# A nanobody against the strand face of single-stranded DNA-binding protein

An exposed tyrosine stands out from one strand of the target, single-stranded DNA-binding protein, and the starting nanobody surrounds it with framework and loop residues. Every structure and binding outcome described here comes from computational prediction, and none has been measured.

Target sequence: MIKLEIVGNLGADAEIKDYNGNKFVSFRVAHSEKWVDRQTGAITTQTIWVSCSLNGDGKGLTEYLKKGTKVFLRGTPNFVTYSSPTTHKIETGVNLFVKEIELCGGRQEQSQNNNDEVKGHPELNGVKPL

Starting nanobody: DVQLVESGGGLVQPGGSLRLSCAASGRIFSNSEMGWFRQAPGKEREFVVAIDRDGTTYDAVSLEGRFTISRDNAKNTVYLQINSLRPEDTAVYYCASRREYPDGGSLFPADFDYWGQGTLVTVSS

In silico complex, binder last:
């Protein structure tokens, strides 16, 4: 069994999708890290995107999964490797079948319009992948 | 909204070629990303090829470049050209579409919004 954990931010509002009569919550999460090349002093930022699927309709959590929301996710990863004949780049896509989700932040970060409030962790753990 | 109908499947010999079509009815989105997926018996649906709105194409590395996607926006149609067919290419082939993601998106079935009903390709062994 392989598990993946990520802490990151949603790139857009989550959407509820329907696949063969089964609903799931679909969203993409970015994690970024920065480091400095010791020889050149250049700052490098690497961003990793993960496509996330949470089985079901989110049980009310979806209204809090807005662009920029910070989350902790744990679940089962899946990978696809693809290339472009046009650009000759090889890329790997990462999908996460979410089993555990926690909304991060909130209390100290309420500085603007409160429509972006983050609640604690609803009971969505254990939702099976698609 | 969007309806996708695949056609062109059938029985083919190993080493042969086949061209599948996917007709979109309703509003085809010039800013939509299009893809082909396949599902062999007893397996999960897997990515084959995709084309974004700018014409950039993506293909699964495991398929060794034997699959080519193209689109004709005037006919609201995408195509899948399959070359050098092998028995393991036997599957139901699905056309799919999605809105463009700002980060380019990943190429998983869950990332796509609309699906056709599929067309069967059988490669004799």
């Amino acid at each position: 069994m392989i598990k993946l954990e990520i802490v990151g931010n949603l790139g857009a509002d989550a959407e509820i999708k329907d696949y063969n009569g089964n609903k799931f919550v679909s969203f993409r999460v970015a994690h970024s890290e920065k480091w400095v090349d010791r020889q050149t002093g250049a700052i490098t930022t690497q961003t990793i995107w993960v496509s996330c699927s949470l089985n079901g309709d989110g049980k009310g959590l979806t209204e809090y999964l807005k662009k920029g929301t910070k989350v902790f996710l744990r679940g089962t990863p899946n990978f696809v490797t693809y290339s472009s004949p046009t650009t000759h780049k090889i890329e790997t896509g990462v999908n996460l079948f979410v089993k555990e989700i926690e909304l991060c932040g909130g209390r100290q970060e309420q500085s603007q319009n409160n429509n972006d409030e983050v609640k604690g962790h609803p009971e969505l753990n254990g939702v099976k992948p698609l | 909204d969007v309806q996708l109908v695949e056609s062109g499947g059938g029985l083919v010999q190993p080493g042969g070629s086949l061209r599948l079509s996917c007709a979109a009815s309703g509003r085809i989105f010039s800013n939509s990303e299009m893809g082909w997926f396949r599902q062999a018996p007893g397996k999960e649906r897997e990515f084959v090829v995709a084309i974004d709105r700018d014409g950039t194409t993506y293909d699964a590395v495991s398929l060794e470049g034997r699959f080519t996607i193209s689109r004709d926006n005037a006919k609201n149609t995408v195509y899948l050209q399959i070359n050098s067919l092998r028995p393991e290419d036997t599957a139901v082939y699905y056309c799919a579409s999605r809105r463009e993601y700002p980060d380019g998106g990943s190429l998983f079935p869950a990332d796509f919004d609309y699906w056709g009903q599929g067309t069967l390709v059988t490669v004799s062994s």

Residues are numbered sequentially along each chain, without an antibody numbering scheme. The tyrosine is target Y82, which lies against binder F47, Y58, V61 and L107. The binder's CDR3 spreads across the neighbouring strands to reach target K17, R28, W49 and S51, while its framework residues R45 and W115 meet target Y19.

## CDR3 along the polar strands

The predicted effect of combining the binder edits T56I, Y101H and D111Y is much weaker binding. In the starting design, T56 only grazes target S84 and T87. Y101 hydrogen-bonds to target K17 and rests on R28, and D111 hydrogen-bonds to target S51. The variant has no reliable placement. A bulky ring may suit the polar surroundings of D111 poorly, but the edits cannot be separated. The starting sequence remains the working design.

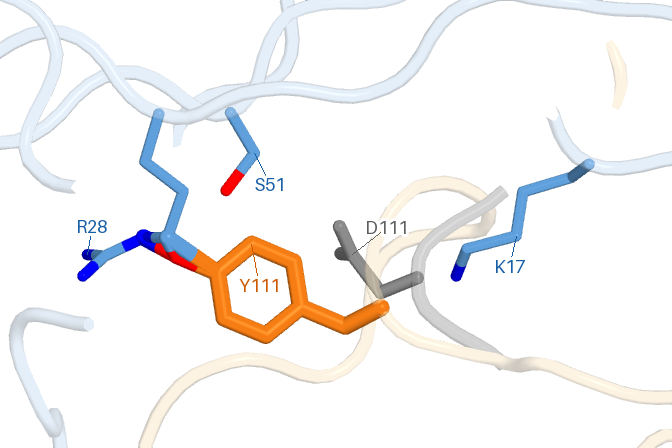
D111Y near target K17, R28 and S51, with the old side chain in gray, the new one in orange and target residues in blue. Each close-up shows one of several predicted models, with close polar atoms joined by dashes; the text follows the consensus of the predictions, so the two can differ.

The next design carries G105V alone, and the predicted consequence is a gain in binding. Glycine makes only marginal contact with target R28 and Y82, whereas valine lies against the Y82 ring and forms a backbone hydrogen bond to R28. The binder shifts, bringing V61 onto target I90 and giving up some CDR2 contacts with target S83 and S84. Covering more of the tyrosine with a nonpolar side chain plausibly outweighs those losses. G105V enters the working design.

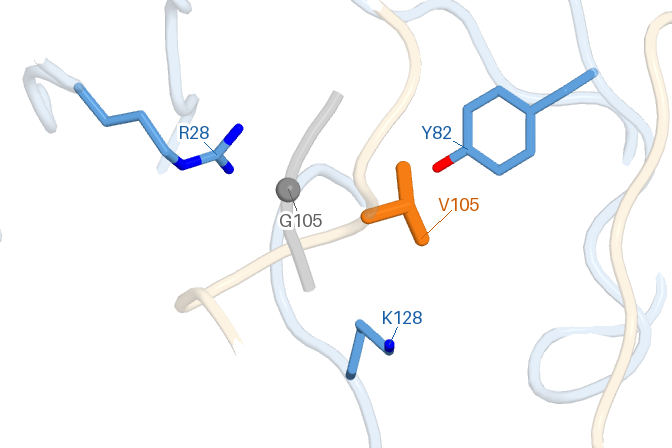
G105V with target R28, Y82 and K128.

Predicted affinity following A110P turns out lower. Proline keeps alanine's backbone hydrogen bonds to target K17 and S26, but its side chain meets target S53 instead of F24. In the shifted pose, CDR2 recovers contacts with target S83 and S84, while binder F108 leaves target N78 and F79. This mixed exchange does not clearly explain the loss. The working design is unchanged.

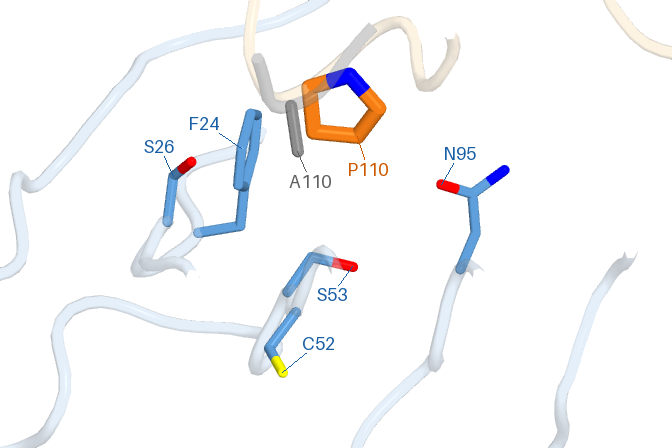
A110P with target F24, S26, C52, S53 and N95.

A design with R98S, V105T and A110L is computed to be strongly destabilizing for binding. R98S removes a positive charge near target K17, which should in principle ease repulsion. However, V105T puts a hydroxyl on the side chain that covers target Y82, and A110L adds bulk beside target F24. Either might be costly, but without a dependable model of the complex the cause stays open. None of these edits is kept.

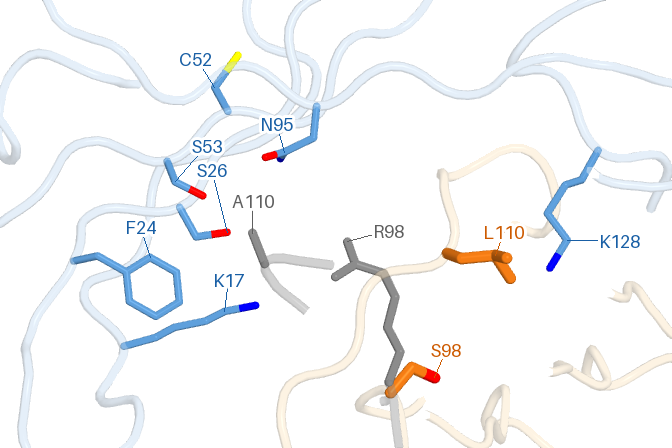
A110L and R98S laid onto the earlier design's pose, with target residues including K17, F24, S26 and S53.

Introducing Y58L, P102R and D113E is expected to lower binding. In CDR2, leucine still touches target Y82 but no longer reaches P85. R102 only brushes target W49, where proline had no steady contact. E113 loses the salt bridge that aspartate makes with target K17, yet stays near the like-charged E15. The pose also moves, costing framework packing against target Y19 and V80. These losses apparently outweigh gains such as a salt bridge from binder D103 to target R28, and the design is set aside.

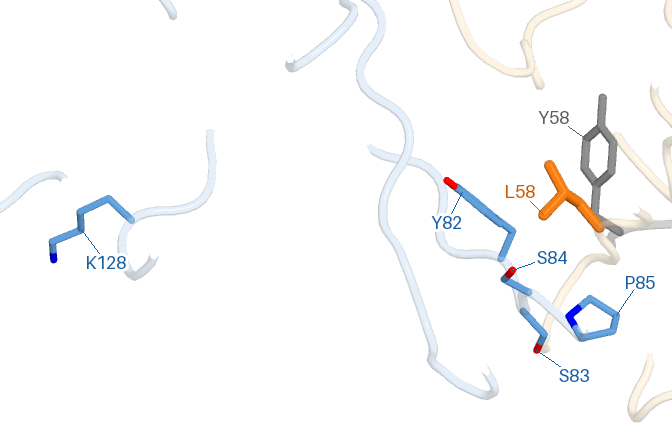
Y58L with target Y82, S83, S84, P85 and K128.

The expected effect of A110I, D111N and D113S together is that binding gets far weaker. In the working design, D111 pairs with target R28 and hydrogen-bonds to S51, while D113 pairs with target K17. The edits neutralize both aspartates and put a branched side chain beside target F24, and no convincing complex emerges. Lost charge pairing and crowding are both plausible causes. The edits are dropped.

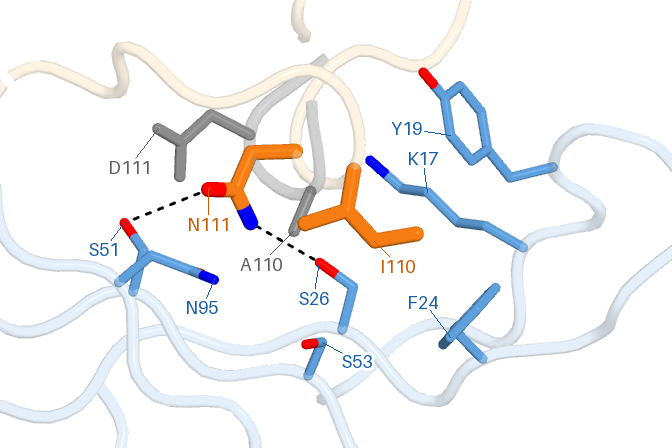
A110I and D111N with target residues including K17, Y19, F24, S26 and S51.

For D103W, A110Y and D111T, the predicted consequence is a large loss of binding. Big rings replace D103, which has a backbone hydrogen bond to target R28, and A110, which sits close against target F24. Threonine cannot reproduce the salt bridge from D111 to target R28. The variant's position on the target is uncertain, and since added bulk again coincides with lost charge, neither can be singled out. The working design stands.

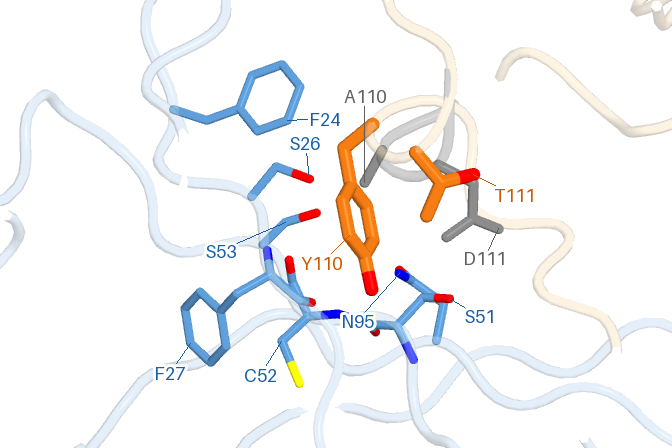
A110Y and D111T laid onto the earlier design's pose, with target residues including F24, S26, S51 and S53.

## The nonpolar stretch of CDR3 and its neighbours

Modelled affinity following E33Q, L107F and A110P turns out much higher. Position 33 has no steady target contact before or after. F107 lies against target Y82, as leucine does, and adds a backbone hydrogen bond to target N95. P110 trades alanine's contacts with target K17, S26 and F24 for packing against Y19 and S53.

The loop settles differently as a result. Binder V105 gains a backbone hydrogen bond to target Y82, binder Y101 and S106 meet target R28 and G93 respectively, and binder F108 moves off target N78, F79 and V80. Because A110P alone is predicted to be unfavorable, the gain probably depends on its companions or on the combination. All three edits join G105V in the working design.

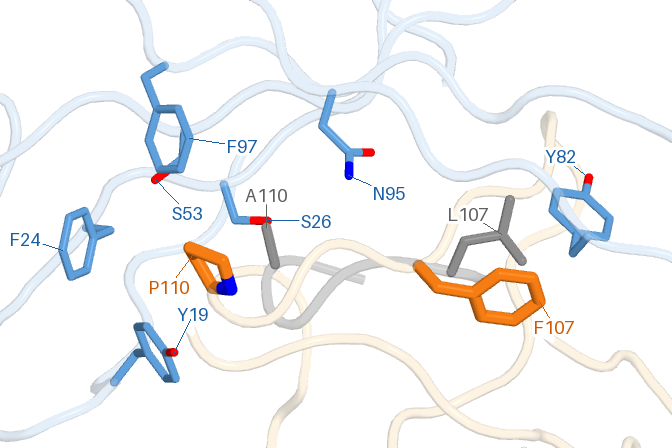
A110P and L107F with target Y19, F24, S26, S53, Y82, N95 and F97.

The single edit F112K is computed to be highly destabilizing for binding. F112 only skims target K17 and D18, so direct contacts explain little, and the lysine variant cannot be placed with confidence. The ring may support the fold of CDR3, or a new positive charge may be unwelcome near target K17. F112 is retained.

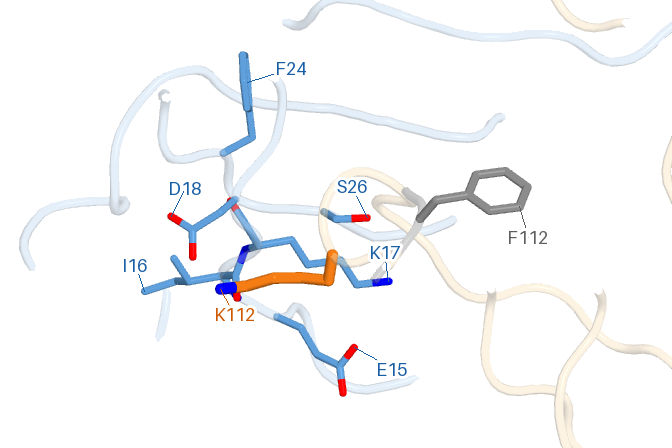
F112K laid onto the earlier design's pose, with target E15, I16, K17, D18, F24 and S26.

Introducing D59Y, D103L and F108M is predicted to lower binding sharply. In the working design, D59 hydrogen-bonds to target S83 through both backbone and side chain, and D103 forms a salt bridge with target R28 while touching W49. F108 spans target S51 to S53 and N95 to F97. The edits remove the carboxylates and replace a flat ring with a flexible chain that may cover the strands less well. No trustworthy pose is available to apportion the loss, and nothing is carried forward.

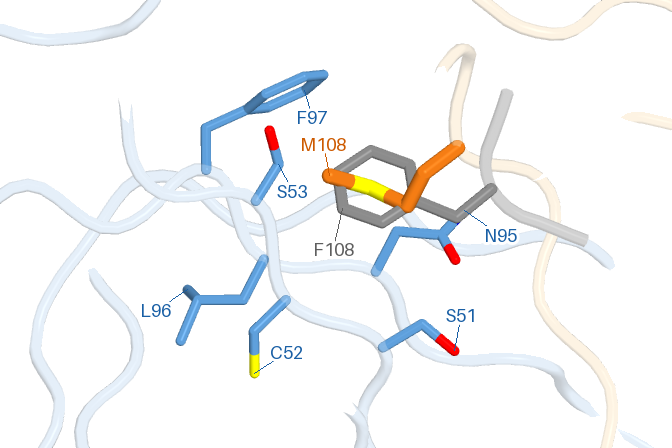
F108M with target S51, C52, S53, N95, L96 and F97.

## Loop positions outside the contact surface

The expected effect of F29S is that binding gets neither appreciably stronger nor weaker. Neither phenylalanine nor serine at this CDR1 position makes lasting contact with the target, which fits the indifference to so large a change in size. The edit is not adopted from this design.

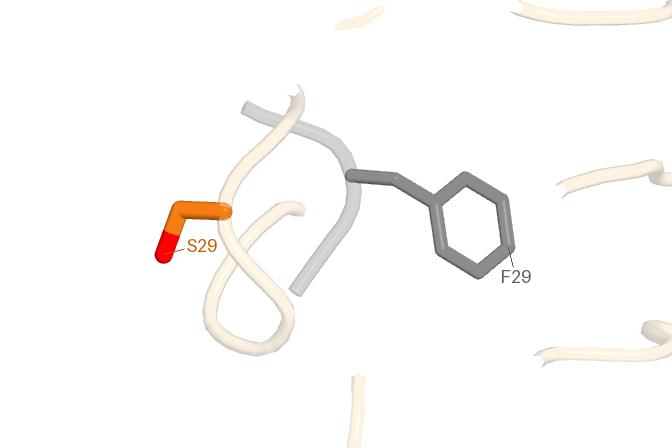
F29S, with no target residue close enough to be drawn.

When F29S is combined with E100A and P102Y, the predicted consequence is a gain in binding. None of these positions steadily touches the target before or after, so the effect appears indirect. Elsewhere, binder D103 gains a backbone hydrogen bond to target R28, binder F107 reaches target V80, and binder P110 reaches target F24, although binder D111 loses its salt bridge to R28. Since F29S alone is predicted to be neutral, the CDR3 edits may be adjusting the loop's conformation, but their separate roles are unknown. This becomes the working design.

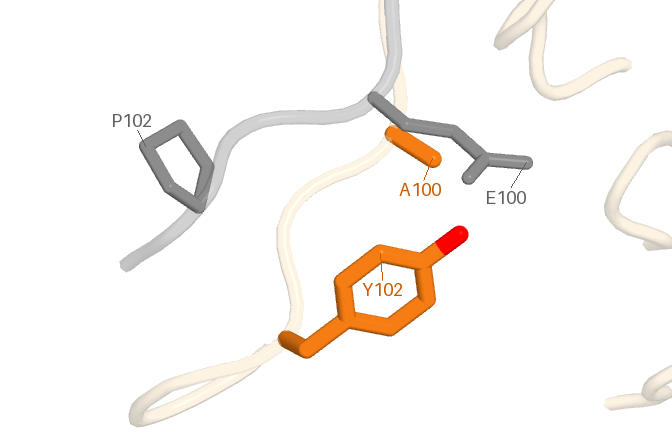
P102Y and E100A, with the old binder laid onto the new pose and no target residue close enough to be drawn.

## The Y82 patch and the CDR1 periphery

Predicted affinity following F107Y turns out far lower. F107 rests against target V80 and Y82 and has a backbone hydrogen bond to target N95. Tyrosine adds only a hydroxyl, yet the variant finds no well-defined binding mode. The site may lack room at the tip of the ring, or a partner for a buried polar group. The working design keeps F107.

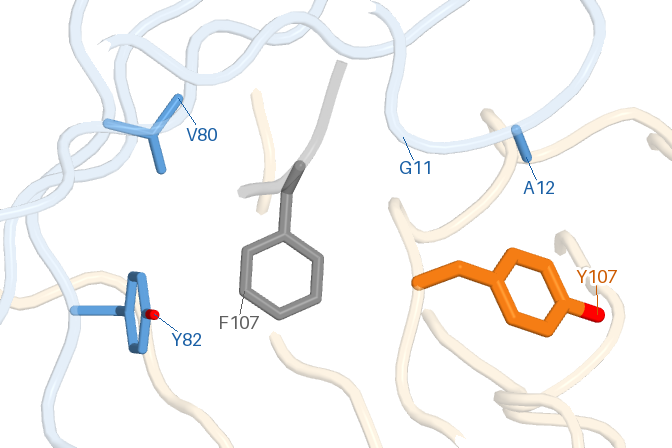
F107Y laid onto the earlier design's pose, with target G11, A12, V80 and Y82.

The reversion F107L is computed to be strongly destabilizing for binding. Leucine still touches target V80 and Y82, but the backbone hydrogen bond to target N95 disappears and the pose shifts. Binder Y101 and G104 lose contacts with target R28, binder V105 loses its backbone bond to Y82, and binder F108 moves onto target V80 and G93. This design isolates position 107 and suggests that, in this background, the phenyl ring holds the surrounding loop in place better than leucine can. The edit is not kept.

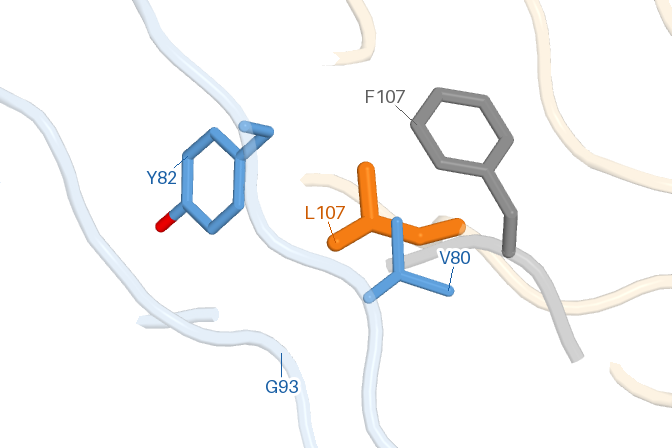
F107L with target V80, Y82 and G93.

Introducing I28L is expected to leave binding essentially intact. The edit exchanges similar nonpolar side chains in CDR1, and neither engages the target consistently. The working design keeps I28.

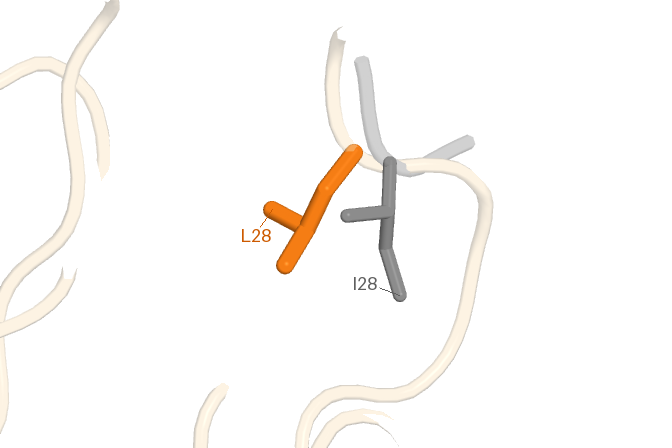
I28L, with no target residue close enough to be drawn.

The predicted effect of V105G, S106P and P110A together is much weaker binding. Glycine removes the side chain that covers target Y82, and alanine shrinks the one that meets target Y19, F24 and S53. S106 touches target G93 and hydrogen-bonds to N95, whereas proline has no hydrogen-bond donor and restricts the backbone. The variant yields no credible complex, and any of these edits could contribute. They are discarded.

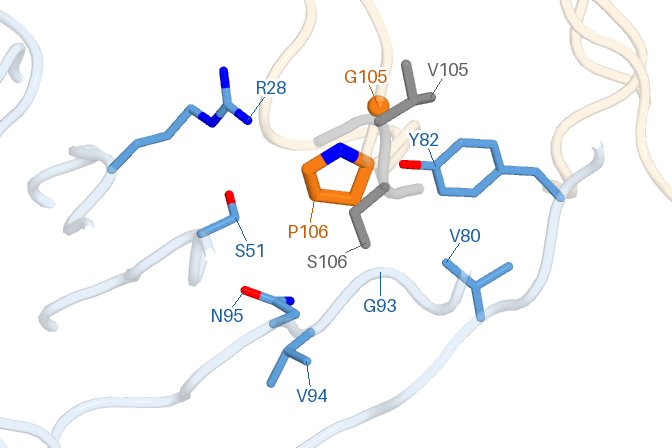
S106P and V105G with target R28, S51, V80, Y82, G93, V94 and N95.

## The interface as a whole

The best design overall carries F29S, E33Q, E100A, P102Y, G105V, L107F and A110P. It is predicted to bind far better than the starting nanobody, and its interface is modelled with confidence.

Final nanobody: DVQLVESGGGLVQPGGSLRLSCAASGRISSNSQMGWFRQAPGKEREFVVAIDRDGTTYDAVSLEGRFTISRDNAKNTVYLQINSLRPEDTAVYYCASRRAYYDGVSFFPPDFDYWGQGTLVTVSS

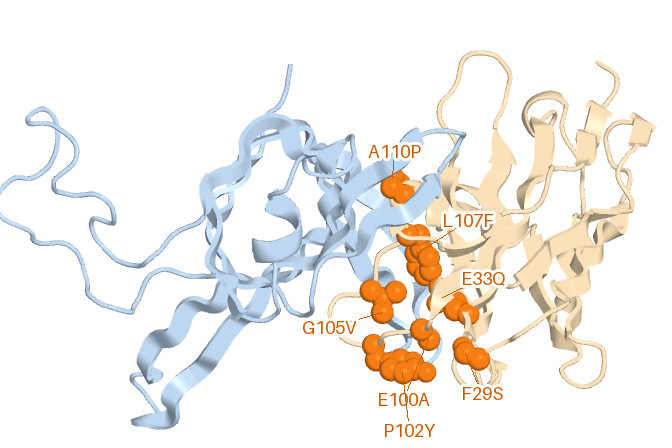
The whole final complex, with the target in pale blue, the binder in pale orange and side chains that differ from the start as orange spheres.

The predictions favor a binder whose CDR3 lays closely fitting nonpolar side chains across the target's strands. The clearest preferences, each supported by a single edit, are valine over glycine at 105, against target Y82, and phenylalanine over leucine or tyrosine at 107, against target V80 and Y82. Binder F108 covers the strands around target C52 and L96, although it is never edited alone. Proline at 110 fits among target Y19, F24 and S53, but is favored only in combination with other edits.

Polar contacts surround this core in the final model. The backbone of binder residues 103 to 107 bonds to target R28, Y82 and N95, binder S106 also bonds to N95, and binder D111 and D113 pair with target K17 while binder R99 pairs with target E15. At the edges, binder D59 and V61 bond backbone to backbone with target S83 and T81, and binder R45 and W115 flank target Y19.

The predictions argue against lysine at 112 and against adding a hydroxyl or losing the ring at 107. Less certainly, because the evidence comes from combined edits, they disfavor large side chains at 110, proline at 106 and removal of the aspartates at 103, 111 and 113. Binder positions 28, 29, 33, 100 and 102, which lack steady target contact, appear to offer the most room for variation.